# A nanobody against a YpeB-like protein

Our target is a peptidase YpeB-like protein from Arenicella: MKHLNTLAAASSLLVATLAPIHSAQAAEVSSAGQAISICKEKAQIAHPDYKMSKSTKIREKRGVYNITLKVITEAENIKAYCKVTKDGEVSYAKA

Our starting binder is this nanobody: DVQLVESGGGLVQPGGSLRLSCAASESISSINLMAWYRQGPGEQRELVAVIGSGIAIEYADSVKGRFTISRDNAKNMVYLLMSNLRPEDTAVYYCNRFRRDPWGQGTQVTVSS

In silico complex, binder last:
């Protein structure tokens, strides 16, 4: 059982408590579609003028989904990179 | 039109814990992003936490490591578990869809010794 005293940005570390991870959130990412959905959610959170996004590239290697998004905002189109591990760790960055 | 009702606020001492609840009038399983916000005395409303339909979660820097957002789609509930509360966490807390109007009544949290 993981230590949950440090709630990281990744969902598995932010859920504190006695049950394993953590109410209705998925503990495991099992498909590319699920990973893309998570990445689009991160983009919507990150960009106040977000309108939509599309995945333009996806690659899975060694349990990591590497996703490139085109993020369409009111101000501009943004390229972003998103990594999602099968255990639910997520990183998101503007290119 | 989804109605959202916040509850679980109250008076607590510094270092204490509270769990806030947000009950939705309809299924939230199709709502991608749900959020908690707060507004302290004389302050603007600020984002506290966001949770997606998947595992996407973000927190304001001021609450990271102390607050946990969760959702239970089967019960149409969103929760905010607040621990190690500080006086600056005193605010009315609101649940809503991320970046949507209108706002409910909120639930008052007061952290005072």
């Amino acid at each position: 059982m993981k230590h949950l005293n440090t709630l990281a940005a990744a969902s598995s570390l932010l859920v504190a408590t006695l049950a394993p991870i953590h109410s209705a959130q998925a503990a495991e990412v099992s498909s590319a579609g699920q990973a893309i959905s998570i990445c689009k959610e991160k983009a919507q959170i990150a960009h106040p003028d977000y309108k939509m996004s599309k995945s333009t590239k996806i690659r899975e290697k060694r349990g990591v989904y590497n996703i490139t998004l085109k993020v369409i905002t009111e101000a501009e189109n943004i390229k972003a990179y998103c990594k999602v591990t099968k255990d639910g760790e997520v990183s998101y960055a503007k290119a | 039109d989804v109605q959202l009702v916040e509850s679980g606020g109250g008076l607590v001492q510094p270092g204490g814990s509270l769990r806030l609840s947000c009950a939705a009038s309809e299924s939230i399983s199709s709502i991608n992003l749900m959020a908690w916000y707060r507004q302290g005395p004389g302050e603007q409303r600020e984002l506290v936490a966001v949770i997606g339909s998947g595992i996407a979660i973000e927190y304001a820097d001021s609450v990271k490591g102390r607050f946990t957002i969760s959702r239970d789609n089967a019960k149409n509930m969103v929760y905010l578990l607040m621990s190690n509360l500080r006086p600056e966490d005193t605010a009315v807390y609101y649940c809503n869809r991320f970046r949507r109007d209108p706002w409910g009544q909120g639930t008052q949290v007061t952290v005072s010794s």

The site is a helical stretch of the target, with Q34, S37, I38, E41, K42, Q44 and I45, followed by H47 and P48 in a loop. The binder's CDR2 loop lies along E41 and K42, CDR3 reaches the end of the helix, and CDR1 rests on it through L33. Numbering is sequential along each chain, with no antibody scheme applied.

Every structure and outcome you'll meet comes from computation, with no assay behind it. Each trial swaps several binder residues at once and is compared with the baseline, the best design so far.

## CDR2 and CDR3 along the helix

Trial 1 makes the swaps I51W and A56F, and predicted binding is reduced. The binder's I51 has no steady target contact, while A56 sits against the target's E41 and K42. The variant has no reliable pose, so we can only infer that two large rings might crowd the loop or the helix.

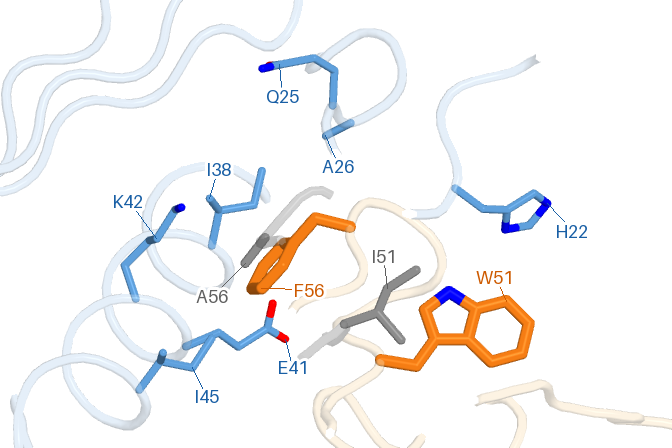
A56F and I51W near the target's I38, E41, K42 and I45, with old side chains gray, new ones orange and target residues blue. Each close-up shows one of several predicted models, with close polar atoms joined by dashes; some don't hold up in repeat predictions, and the text doesn't count them.

Trial 2, S53D with R99S, behaves in the model as a weaker binder, with no dependable pose. S53 hydrogen-bonds to the target's E41, and aspartate would bring a like charge there. Serine is probably too short to replace R99, which bonds to the target backbone at Q44, I45 and H47.

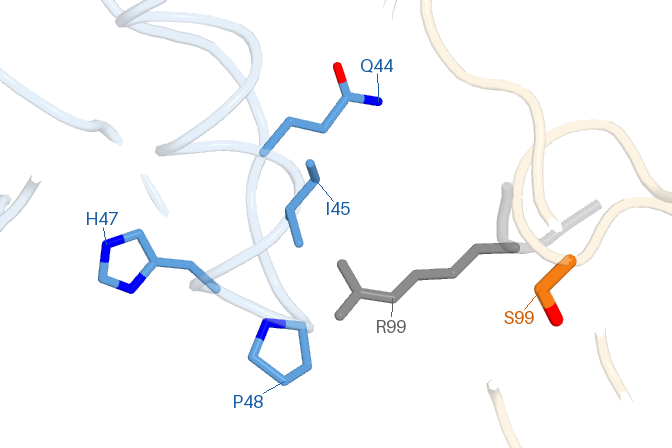
R99S laid onto the earlier pose, beside the target's Q44, I45, H47 and P48.

In trial 3, V50L and S53T probably lower affinity, according to the model. V50 touches the target's I45, and threonine keeps the hydroxyl that S53 offers E41. Both swaps look mild, yet the pose becomes uncertain, and the contacts don't tell us why.

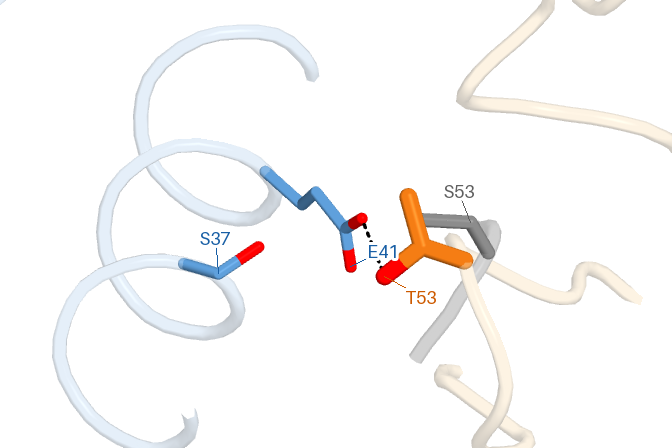
S53T with the target's S37 and E41.

Trial 4 brings G54A and R100G, and the computed call is better. Like the glycine, A54 bonds to the target's E41 through its backbone, but it also nestles against S37, I38 and E41. The pose shifts: the binder's I55 leaves the target's I38, and the backbones of I55 and A56 gain bonds to E41. Position 100 has no steady contact either way, so the new methyl is a tempting explanation, though it isn't tested alone. Both swaps enter the baseline.

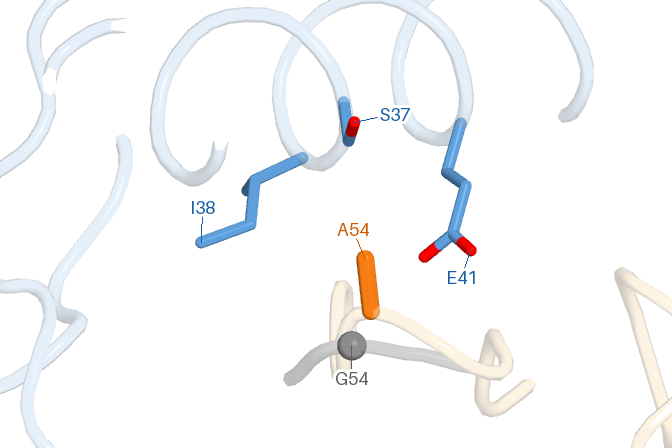
G54A with the target's S37, I38 and E41.

Following S53L and I55G in trial 5, the target is expected to be bound far better than by the baseline. This is surprising, because position 53 gives up its side-chain hydrogen bond to the target's E41, and position 55 gives up its contact with A27. Both keep their backbone bonds to E41 as the pose moves. Perhaps glycine lets the loop curl more comfortably around the carboxylate, but the contacts alone don't explain the gain. We carry both swaps forward.

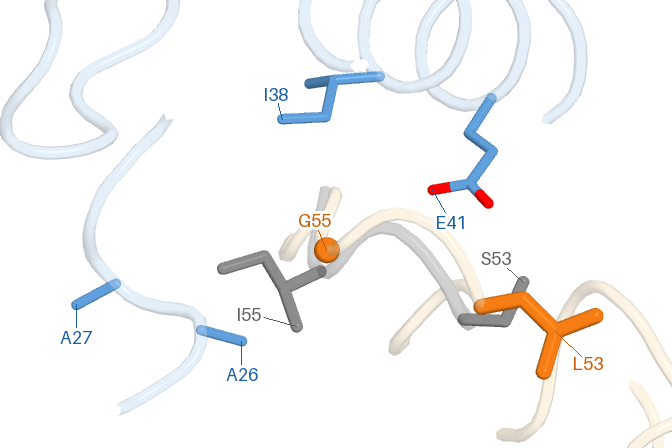
I55G and S53L with the target's A26, A27, I38 and E41.

With G55H and F98W in trial 6, the binder appears in the model to hold less tightly. H55 keeps the backbone bond to the target's E41, and W98 touches Q44 as well as I45. But the pose shifts, and the binder's R99 loses its bonds to the backbone of Q44 and I45. The larger ring may be displacing its neighbor.

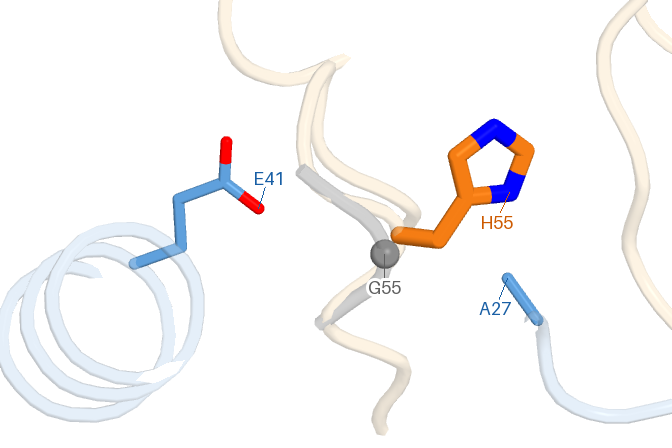
G55H with the target's A27 and E41, the old binder laid onto the new pose.

After A54V and E58H in trial 7, predicted binding is sharply reduced. In a shifted pose, V54 still touches the target's S37 and I38 and adds packing on E41. H58 stays against I45 but loses the salt bridge that E58 makes with the target's K42. A mostly neutral histidine is a poor partner for lysine, so that is our likelier suspect.

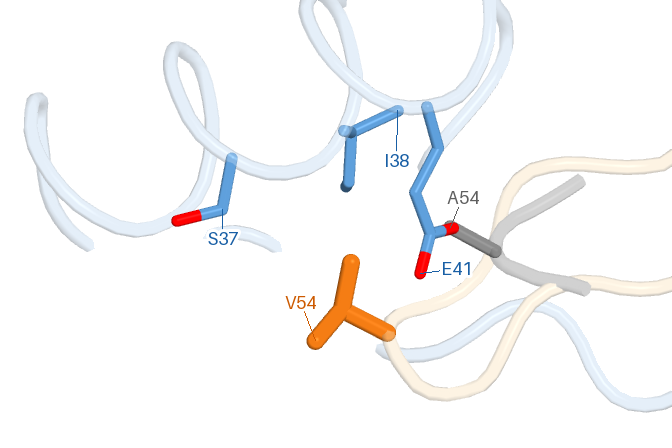
A54V with the target's S37, I38 and E41.

## The end of the helix and the CDR2 turn

Trial 8, G52N with R99L, is modelled as a badly compromised binder, without a trustworthy pose. G52 only grazes the target's E41, and there may be little room for a side chain. Leucine, meanwhile, cannot donate the hydrogen bonds that R99 gives the target backbone.

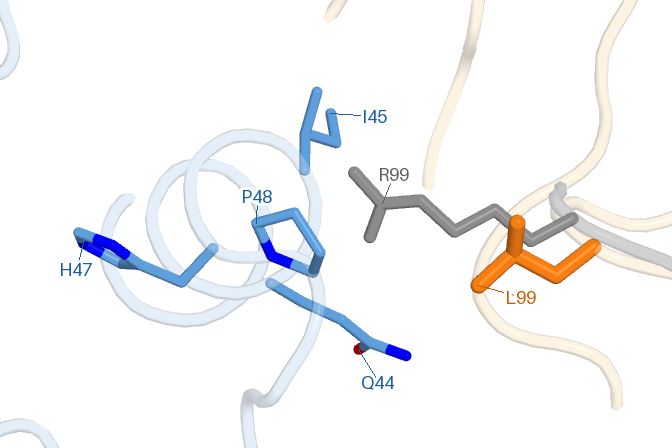
R99L laid onto the earlier pose, beside the target's Q44, I45, H47 and P48.

For trial 9, the model suggests that L53R and R99I lower affinity greatly. You might expect R53 to pair with the target's E41, but it makes only the backbone bond that leucine makes. The pose shifts, and I99 has no steady contact, where arginine bonds to Q44 and I45 and rests on P48. Backbone carbonyls at the end of a helix often lack partners, which plausibly explains why arginine suits this spot.

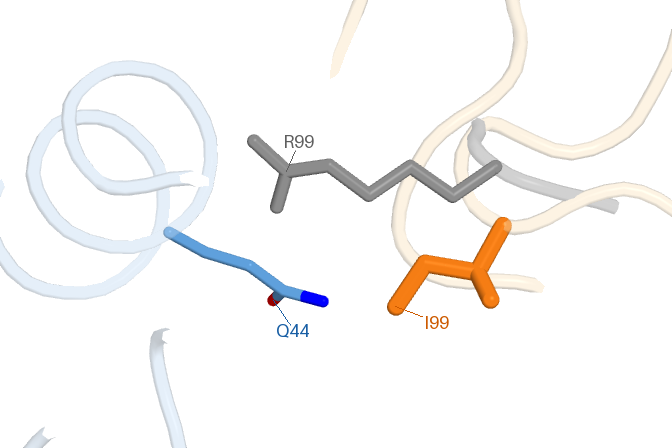
R99I with the target's Q44, the old binder laid onto the new pose.

Trial 10 pairs A54F with R99F, and the computed call is worse. As the pose moves, F54 touches the target's S37 and E41 but loses I38. F99 keeps the contact with P48 and gives up the hydrogen bonds. Covering the proline seems to be only part of arginine's job.

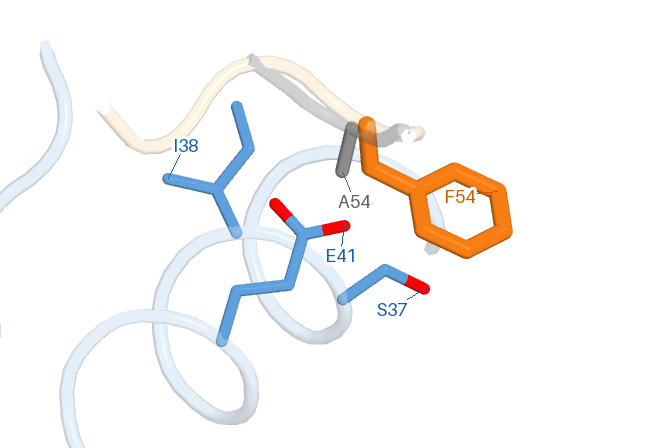
A54F with the target's S37, I38 and E41, the old binder laid onto the new pose.

## Around the target's I45

Following L33Y and A56H in trial 11, we expect much poorer binding than the baseline's. The binder's L33 lies against the target's E41, Q44 and I45, and A56 against E41 and K42. No convincing pose emerges, possibly because these close-fitting spots cannot take larger, more polar rings.

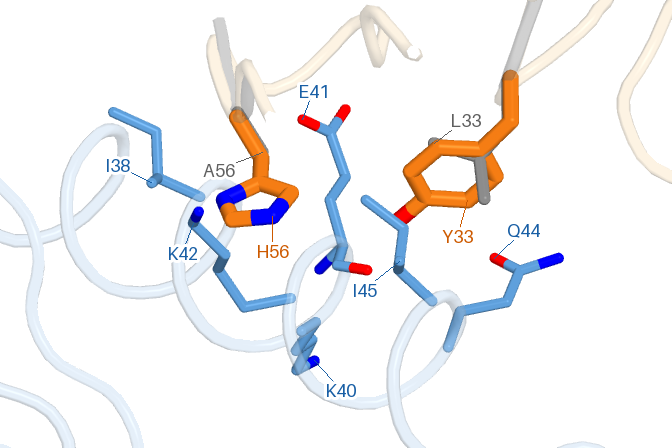
L33Y and A56H laid onto the earlier pose, with the target's I38, K40, E41, K42, Q44 and I45.

With V50R and F98W in trial 12, the modelled binder appears to hold far less tightly, and again its pose is unresolved. V50 and F98 both lean on the target's I45. Arginine would push a charge into that greasy cluster, and tryptophan would add bulk.

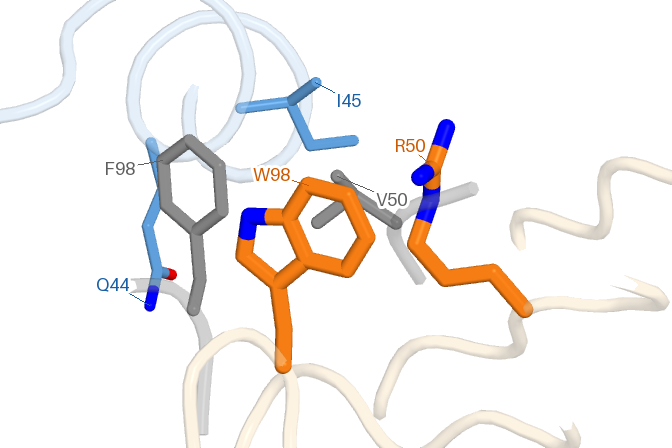
F98W and V50R with the target's Q44 and I45.

## CDR1 and the loops around E41

After S29L, N32K and M34L in trial 13, predicted binding is improved. Positions 29 and 34 have no steady target contact before or after. In a shifted pose, K32 lies against the target's E41 as N32 does, but loses the hydrogen bond to Q44. A positive charge near glutamate could help, although no salt bridge appears, and the leucines could be shaping the loop. We can't separate these ideas, and all three swaps join the baseline.

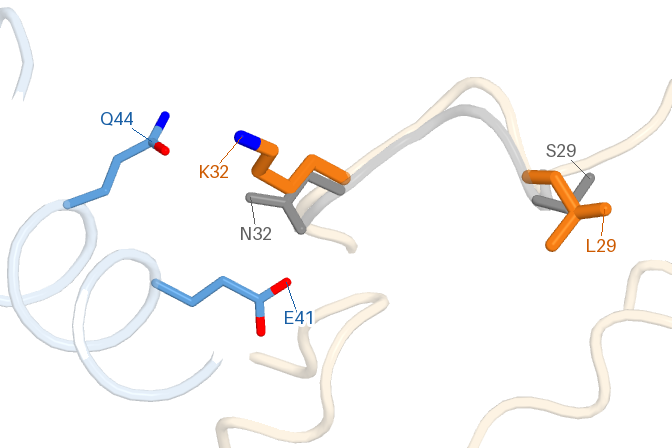
N32K and S29L with the target's E41 and Q44, the old binder laid onto the new pose.

Trial 14 combines A54G, A56L and F98L, and behaves in the model as a much weaker binder. G54 no longer touches the target's S37 and I38. L56 reaches further, to I38 and I45, and L98 still meets I45. Elsewhere, the binder's E58 gains packing on K42, but L33 comes off I45, and G55 and I57 lose their backbone bonds to E41 and K42. The extra hydrophobic contact seems not to repay those losses.

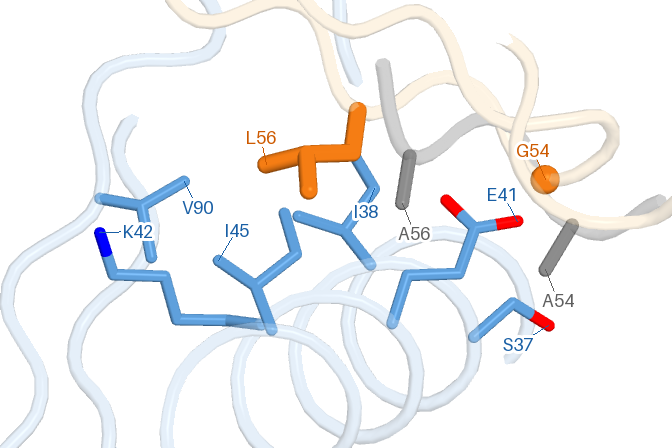
A56L and A54G with the target's S37, I38, E41, K42, I45 and V90.

In trial 15, the model says G55S and R99Q probably lower affinity. The pose shifts, and S55 merely brushes the target's E41, losing the backbone bond. Glutamine can donate hydrogen bonds, but Q99 makes none to the target and hardly reaches P48, which suggests that length matters too.

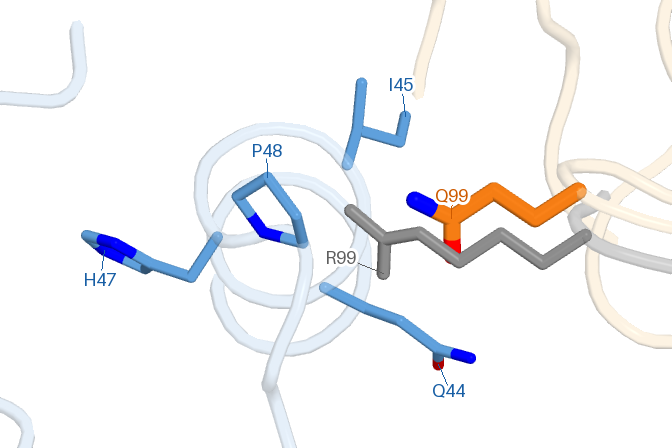
R99Q with the target's Q44, I45, H47 and P48.

Trial 16 makes L53F, A56L and I57V, and the computed call is worse. F53 keeps its backbone bond to the target's E41, but G55 and L56 lose theirs, and V57 trades K42 for a backbone bond with Q25. The shifted loop also picks up the target's A24, A27, Q34 and I38. So we again see new contacts arriving while the hold on E41 and K42 loosens.

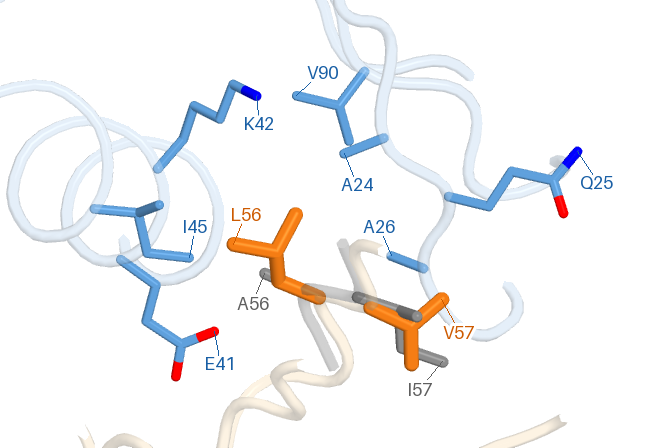
A56L and I57V with the target's A24, Q25, A26, E41, K42 and I45, the old binder laid onto the new pose.

Following K32E, V50I and G55L in trial 17, the target is expected to be bound less well than by the baseline. I50 still meets the target's I45. However, E32 puts a negative charge beside E41, and L55 loses its backbone bond to that residue as the pose moves. Either could account for the decline.

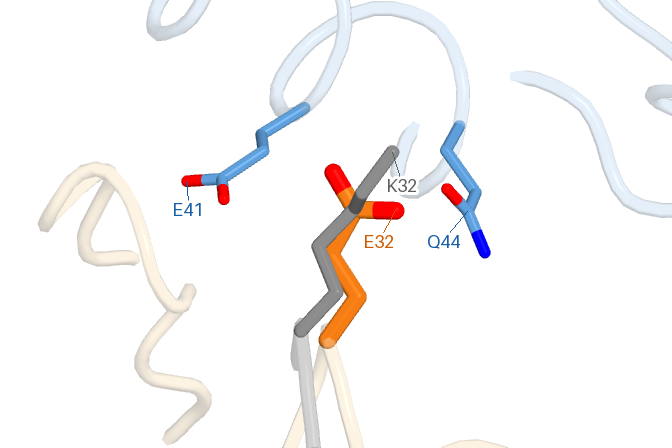
K32E with the target's E41 and Q44.

## What this target wants

The best design overall is the one from trial 13: DVQLVESGGGLVQPGGSLRLSCAASESILSIKLLAWYRQGPGEQRELVAVIGLAGAIEYADSVKGRFTISRDNAKNMVYLLMSNLRPEDTAVYYCNRFRGDPWGQGTQVTVSS

It carries S29L, N32K, M34L, S53L, G54A, I55G and R100G. Its computed interface is confident, and it is predicted to bind far better than the start.

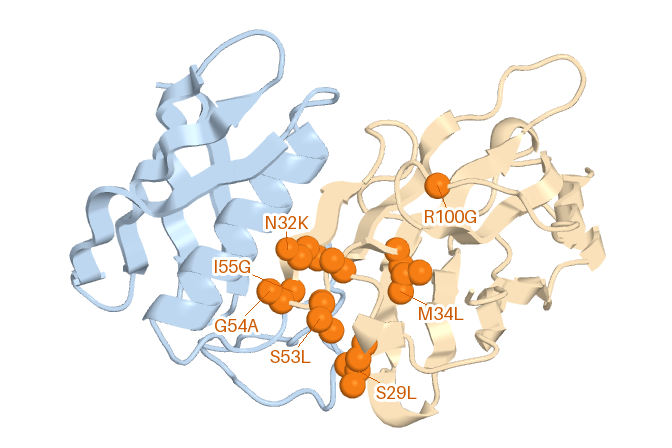
The whole final complex, with the target pale blue, the binder pale orange and side chains that differ from the start as orange spheres.

No swap is tested alone, so take these as patterns. Above all, the predictions favor a CDR2 turn that holds the target's E41 through the backbone of binder positions 53 to 56. They favor small side chains there: alanine at 54 against S37 and I38, glycine at 55 and alanine at 56. Leucine serves at 53, where a hydroxyl seems dispensable.

For the target's K42, they favor the backbone bond from I57 and the negative charge of E58. Around I45, they favor the hydrophobic trio L33, V50 and F98 at their present sizes. At the end of the helix, they favor the long reach and hydrogen bonds of R99, since every variant that replaces it fares worse.

Lysine at 32 is compatible with the nearby E41. What the predictions disfavor is acid beside that glutamate, charge in the cluster around I45, and bulk that adds contacts at the cost of the bonds to E41, K42 or the end of the helix.